The target is a DUF2076 domain-containing protein from Gammaproteobacteria, possibly just one domain of it: MQSEEQRLIDGLFYRLKEAEAHSASRDTSAEERIAQHVSAQPAAPYYMAQTILIQEAAIKQLNDRIQALESQVSQLQAAKPSSGGFLSGLFGGGGSSRGSDPIPGAEQYGRPQASTPVS

The starting design is an 81-residue minibinder: SSILSRLLRLYEIADEDIVGEVYDLFKDVLRFAVKIFGFDEEDELGFDFNEEPSRESLEKARKALLKAIEKNPILKAFLSN

The two are predicted to dock like this:
Amino acid sequence: MQSEEQRLIDGLFYRLKEAEAHSASRDTSAEERIAQHVSAQPAAPYYMAQTILIQEAAIKQLNDRIQALESQVSQLQAAKPSSGGFLSGLFGGGGSSRGSDPIPGAEQYGRPQASTPVS
Amino acid sequence: SSILSRLLRLYEIADEDIVGEVYDLFKDVLRFAVKIFGFDEEDELGFDFNEEPSRESLEKARKALLKAIEKNPILKAFLSN
């Protein structure tokens, strides 16, 4: 068994112990039904743990992907034309006094620079 | 906020600049659903994984995800954590 797999298994059972310590009373009917299935299939806890760990890894990957995209969206929105026009990246939300109106709607176009917001 | 609510928010705000990346994200969630929950891609989801990224294909991916969640409450709970 690889040390990473040992760490994941031990971590799972640590979290299960914490869940028991912080939970209300268990549903005795559900508990008995689970015990019956485990008794009939002694290897079931192995596959339950494997399934949980795979699902947790998948959730973590999804959350990481979502967070990265949310950060990317936040950067794009900070530079978008509607937030300050095409000049906003140049002056970070300033520069409205003169260069801000060379063309009607010029403020609708964002500059490619990421925002370095002063405001 | 849950994975599901964050995905739906990304769908709402996706524009031409990010629609491809949001679409790829929805596809990965759908691939997860197919792999873990055994959904049939065509019969149950009605989703074509080979369609090019667009706002239209992203909308199809969103509809497919909502269908999958409706058919499997465990998947819904999984994405709502």

The site is a helical stretch of the target, where nonpolar Ala58, Ile59, Leu62, Ile66, Leu69 and Val73 form a stripe bordered by polar Gln55, Asn63, Arg65, Glu70 and Gln72. The binder meets it mainly with helices 1 and 2. All structures and outcomes here are computed predictions, with no experiment behind them. Each mutant is made from and compared with the incumbent, the best design up to that point.

I36F alters helix 2, where the binder's Ile36 only grazes target Gln55. With it in place, the binder is predicted to bind better. Phe36 rests against target Ile54 and Gln55, so the larger ring probably fills space that isoleucine leaves open. This mutant becomes the incumbent.

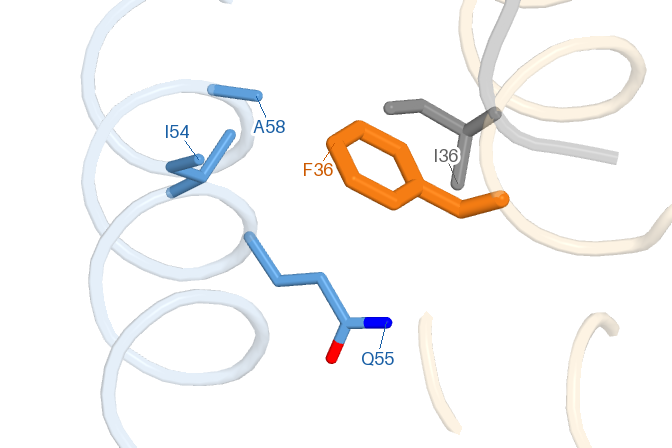
I36F beside target Ile54, Gln55 and Ala58, with the old side chain gray, the new one orange and target residues blue. The close-ups each come from a single predicted structure, whose polar contacts are dashed; some don't hold up in repeat predictions, and the text doesn't count them.

D28E lengthens the helix 2 acid that forms a salt bridge with target Arg65. The substitution leaves predicted binding about unchanged. Glu28 keeps the bridge and also lies against the arginine, but the pose shifts and binder Ile13 loses target Val73, perhaps cancelling any gain. Asp28 stays.

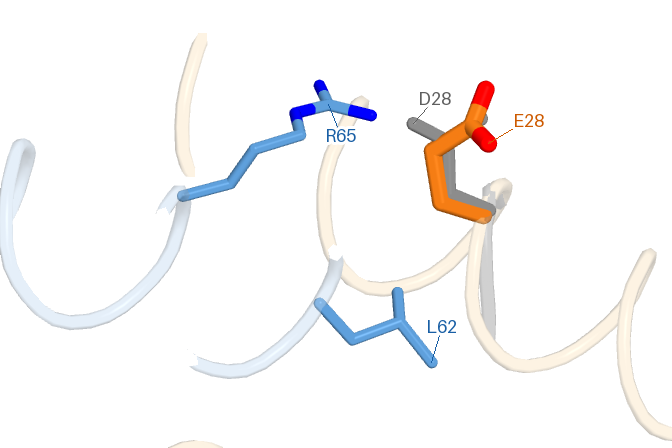
D28E near target Leu62 and Arg65, with the old binder laid onto the new pose.

I3E, L10M and F36L come together. Binder Ile3 touches target Ile59, Asn63 and Ile66, binder Leu10 touches target Leu69, and binder Phe36 covers target Ile54 and Gln55. The computed verdict is a greatly impaired binder. It cannot be placed reliably on the target. A charge against the nonpolar stripe and the loss of the ring are both plausible causes, but neither is isolated, and the incumbent stands.

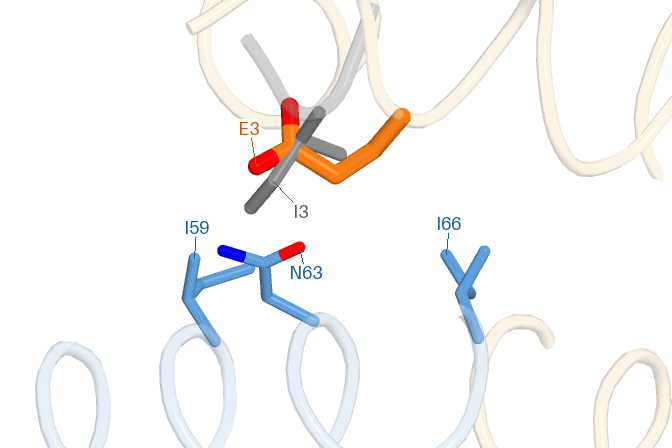
I3E with target Ile59, Asn63 and Ile66.

F78W enlarges a helix 5 residue that, in the incumbent, just brushes target Gln55. The predicted call is no real difference. Trp78 reaches target Ile59, and binder Asp15 gains a salt bridge to target Lys80, yet these contacts apparently add little. The substitution is not kept.

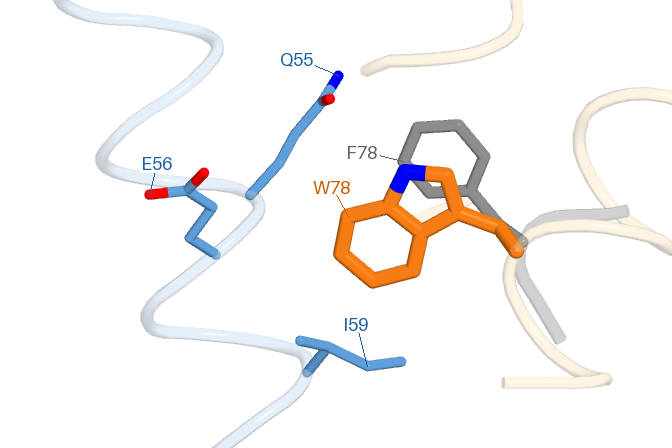
F78W with target Gln55, Glu56 and Ile59.

D15E extends a binder loop residue in marginal contact with target Lys80. This variant is expected to bind about equally well. Glu15 forms a salt bridge with the lysine, and binder Ile18 picks up target Gln72. Ion pairs at the edge of an interface compete with water, which may explain the lack of benefit. The incumbent is unchanged.

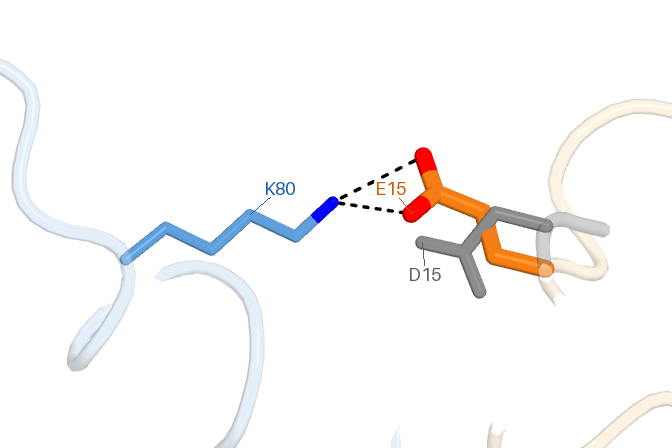
D15E with target Lys80.

F36V puts a small branched side chain where the binder's ring meets target Ile54 and Gln55. With valine in place, modelled binding is worse. Val36 retains only the glutamine contact, and binder Phe32 loses target Ile59. As with isoleucine, the side chain seems too short to cover this end of the site, so Phe36 stays.

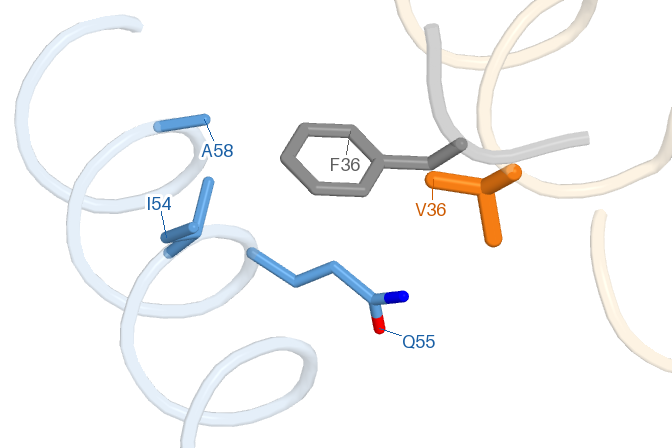
F36V with target Ile54, Gln55 and Ala58.

The next mutant combines I3Y, R6K and V22I. Binder Ile3 sits on target Ile59, Asn63 and Ile66, while binder Val22 scarcely reaches target Leu69. Binder Arg6 lies on the target's Ile66, hydrogen bonds to its Asn63 and pairs with its Glu70. Together the substitutions sharply weaken predicted binding. No trustworthy pose emerges. Tyrosine may be too bulky, or lysine may fail to reproduce arginine's spread of polar contacts. None is carried forward.

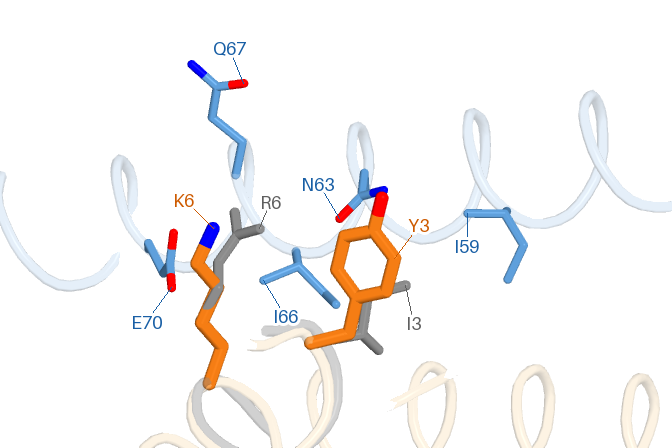
R6K and I3Y near target Ile59, Asn63, Ile66 and Glu70, with the mutant laid onto the earlier pose.

V22Y changes only the helix 2 valine that skims target Leu69. The predicted verdict is an impaired binder. Tyr22 does settle against that leucine, but binder Leu7 comes away from target Ile66. The ring may prop the helices apart, trading a central contact for its own. Val22 is retained.

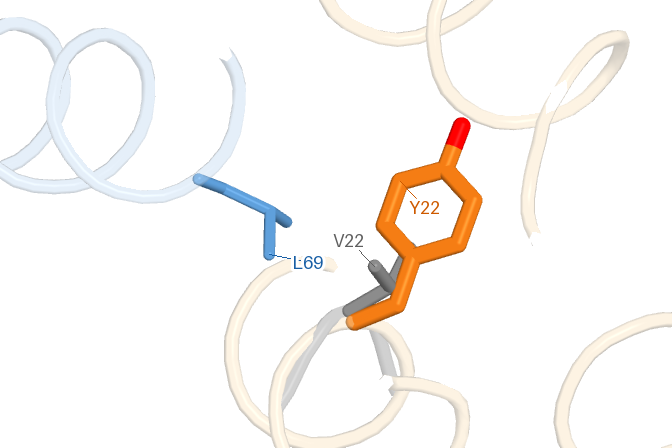
V22Y near target Leu69, with the old binder laid onto the new pose.

L7W, I13V and E21H are made at once. Binder Leu7 and Ile13 contact target Ile66 and Val73 respectively, and binder Glu21 lies along target Leu69 while hydrogen bonding to target Gln72. The computed call is far worse. The binding geometry becomes uncertain, so new contacts cannot be read. Crowding by tryptophan is a reasonable guess, though the other substitutions may contribute. The incumbent stands.

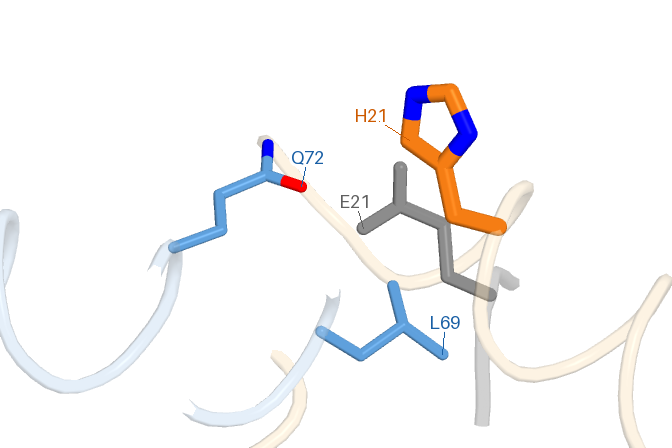
E21H with target Leu69 and Gln72.

L10F, E21Y and F32L involve both main helices. Binder Leu10 and Glu21 share target Leu69, the glutamate also bonds to target Gln72, and binder Phe32 spans target Gln55, Ala58 and Ile59. This variant is expected to bind worse. Phe10 spreads over target Leu69, Glu70 and Val73, but Tyr21 lacks the hydrogen bond and Leu32 keeps only target Ala58. The losses may outweigh the gain, and the set is dropped.

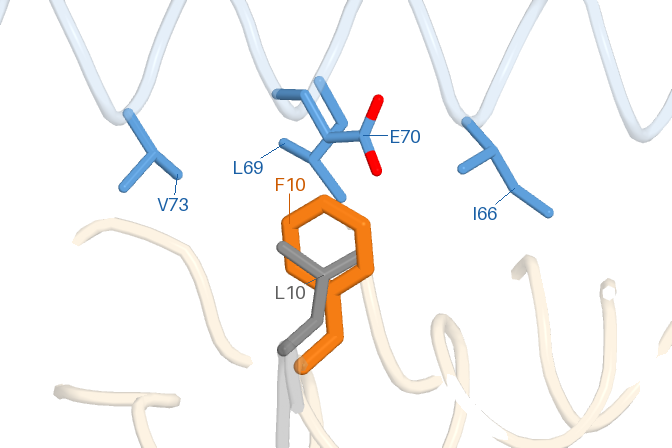
L10F with target Ile66, Leu69, Glu70 and Val73.

F78K puts a flexible, charged side chain in place of the helix 5 ring that hardly meets target Gln55. With lysine there, the binder is predicted to bind better. Lys78 hydrogen bonds to that glutamine, and binder Phe32 gains target Leu62, although binder Ile13 loses target Val73. A hydrogen bond donor of this reach probably suits the amide better than either aromatic side chain does. This mutant becomes the incumbent, carrying I36F and F78K.

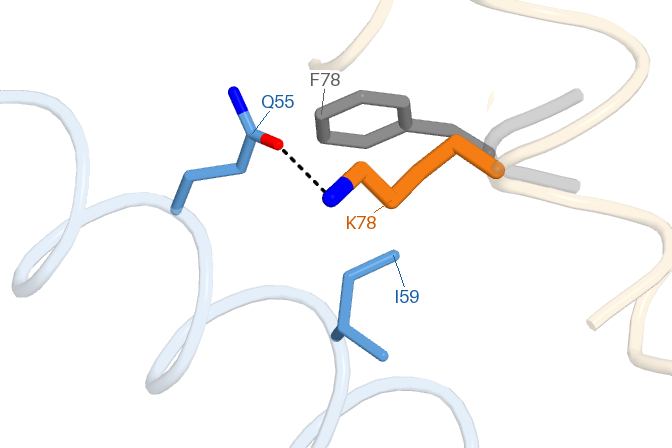
F78K with target Gln55 and Ile59.

R9K exchanges one basic residue for another in helix 1, where Arg9 has no consistent contact with the target. The substitution leaves modelled binding essentially unchanged. Lys9 finds no lasting partner either, as might be expected when charge is conserved outside the interface. Arg9 stays.

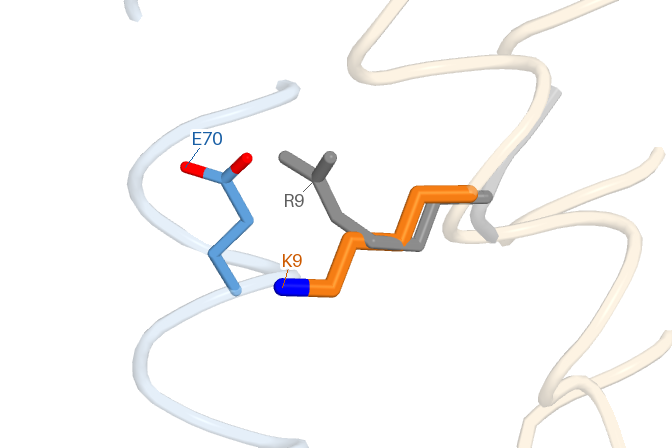
R9K with target Glu70.

I3M, D15P and E21P arrive together. Binder Ile3 contacts target Ile59, Asn63 and Ile66, binder Asp15 grazes target Lys80, and binder Glu21 engages target Leu69 and Gln72. The computed verdict is an improved binder. Met3 lies on target Leu62 and Ile66, Pro15 meets target Leu76, and Pro21 only skims target Leu69. Binder Leu10, Ile13 and Asp28 add packing against target Ile66, Val73 and Arg65 respectively, while binder Arg6 loses its hydrogen bond to target Asn63. Closer nonpolar packing seems to repay the lost hydrogen bonds, though no single substitution can be credited. All three enter the incumbent.

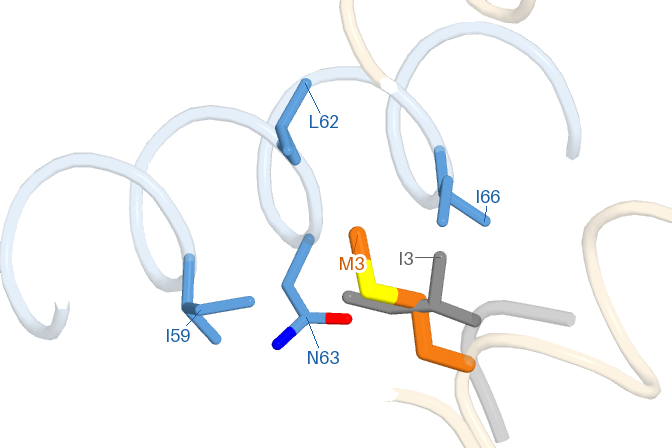
I3M with target Ile59, Leu62, Asn63 and Ile66.

I18D, D28E and F36L span the length of the site. The binder's loop residue Ile18 rests on target Gln72 and Val73, its Asp28 pairs with target Arg65, and its Phe36 now covers target Thr51, Ile54 and Gln55. The predicted call is far worse. Asp18 has no stable contact, Glu28 keeps just the salt bridge, and Leu36 reaches only target Gln55, although binder Met3 gains target Ile59. Since D28E alone is neutral in an earlier incumbent, the other two substitutions are the likelier causes. None is kept.

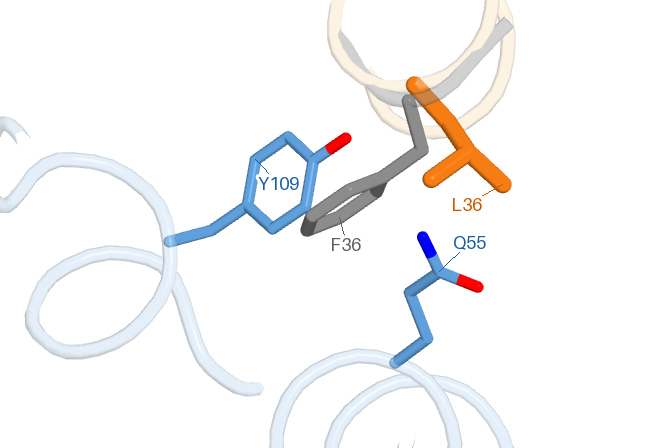
F36L with target Gln55 and Tyr109, with the old binder laid onto the new pose.

L10K replaces the helix 1 leucine that touches target Ile66, Leu69 and Glu70. This variant is expected to bind far worse. It has no dependable placement on the target. Lysine could in principle pair with the glutamate, but burying its charge against the nonpolar stripe probably costs much more than that would return. Leu10 stays.

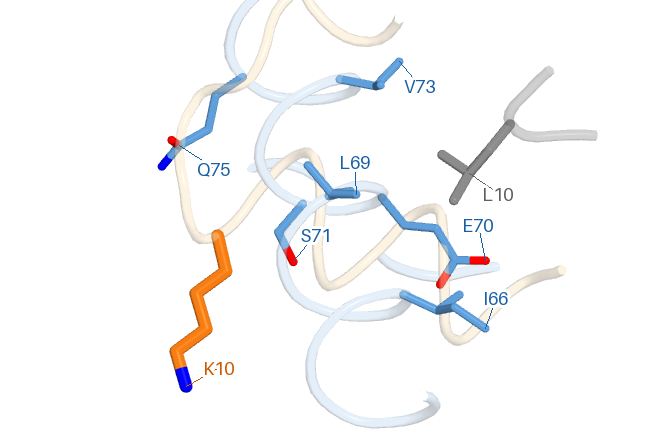
L10K near target Ile66, Leu69, Glu70 and Val73, with the mutant laid onto the earlier pose.

L7F introduces a ring where the binder's helix 1 leucine meets target Ile66. With it in place, computed binding is worse. Phe7 still touches only that isoleucine. Binder Met3 gains target Ile59 and Asn63, but binder Phe32 loses target Leu62, suggesting that the extra bulk disturbs neighbouring packing. The incumbent is retained.

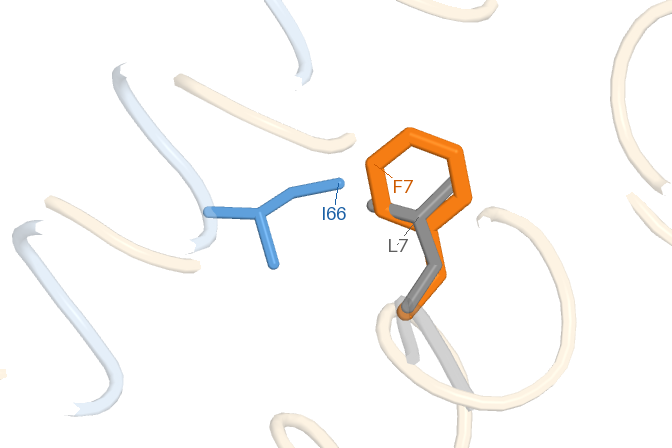
L7F with target Ile66.

The best design overall carries I3M, D15P, E21P, I36F and F78K, and is predicted to bind far better than the start: SSMLSRLLRLYEIAPEDIVGPVYDLFKDVLRFAVKFFGFDEEDELGFDFNEEPSRESLEKARKALLKAIEKNPILKAKLSN

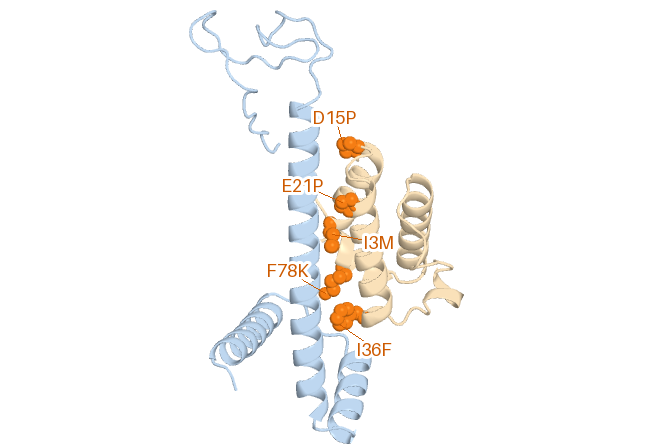
The final complex, with the target pale blue, the binder pale orange and side chains that differ from the start as orange spheres.

The predictions favor a binder that covers the target's nonpolar stripe with closely fitting side chains. At the centre, binder Met3, Leu7, Leu10, Leu25 and Val29 supply nonaromatic packing around target Leu62, Ile66 and Leu69. At one end, binder Phe32 and Phe36 lay rings over the stretch from target Thr51 to Leu62, with the direct evidence for a ring coming from position 36. At the other, binder Ile13, Pro15 and Ile18 cover target Val73 and Leu76. Met3, Pro15 and Pro21 are supported only as a group.

Along the borders, the favored design offers polar partners: binder Arg6 for target Glu70, an acid at binder position 28 for target Arg65, and binder Lys78 for target Gln55. The predictions argue against lysine at binder position 10, aromatic bulk at 7 or 22, and smaller side chains at 36. Acids at 3 and 18 also look unfavorable, though they appear only in combinations. A new contact is best judged together with whatever it displaces elsewhere along the stripe.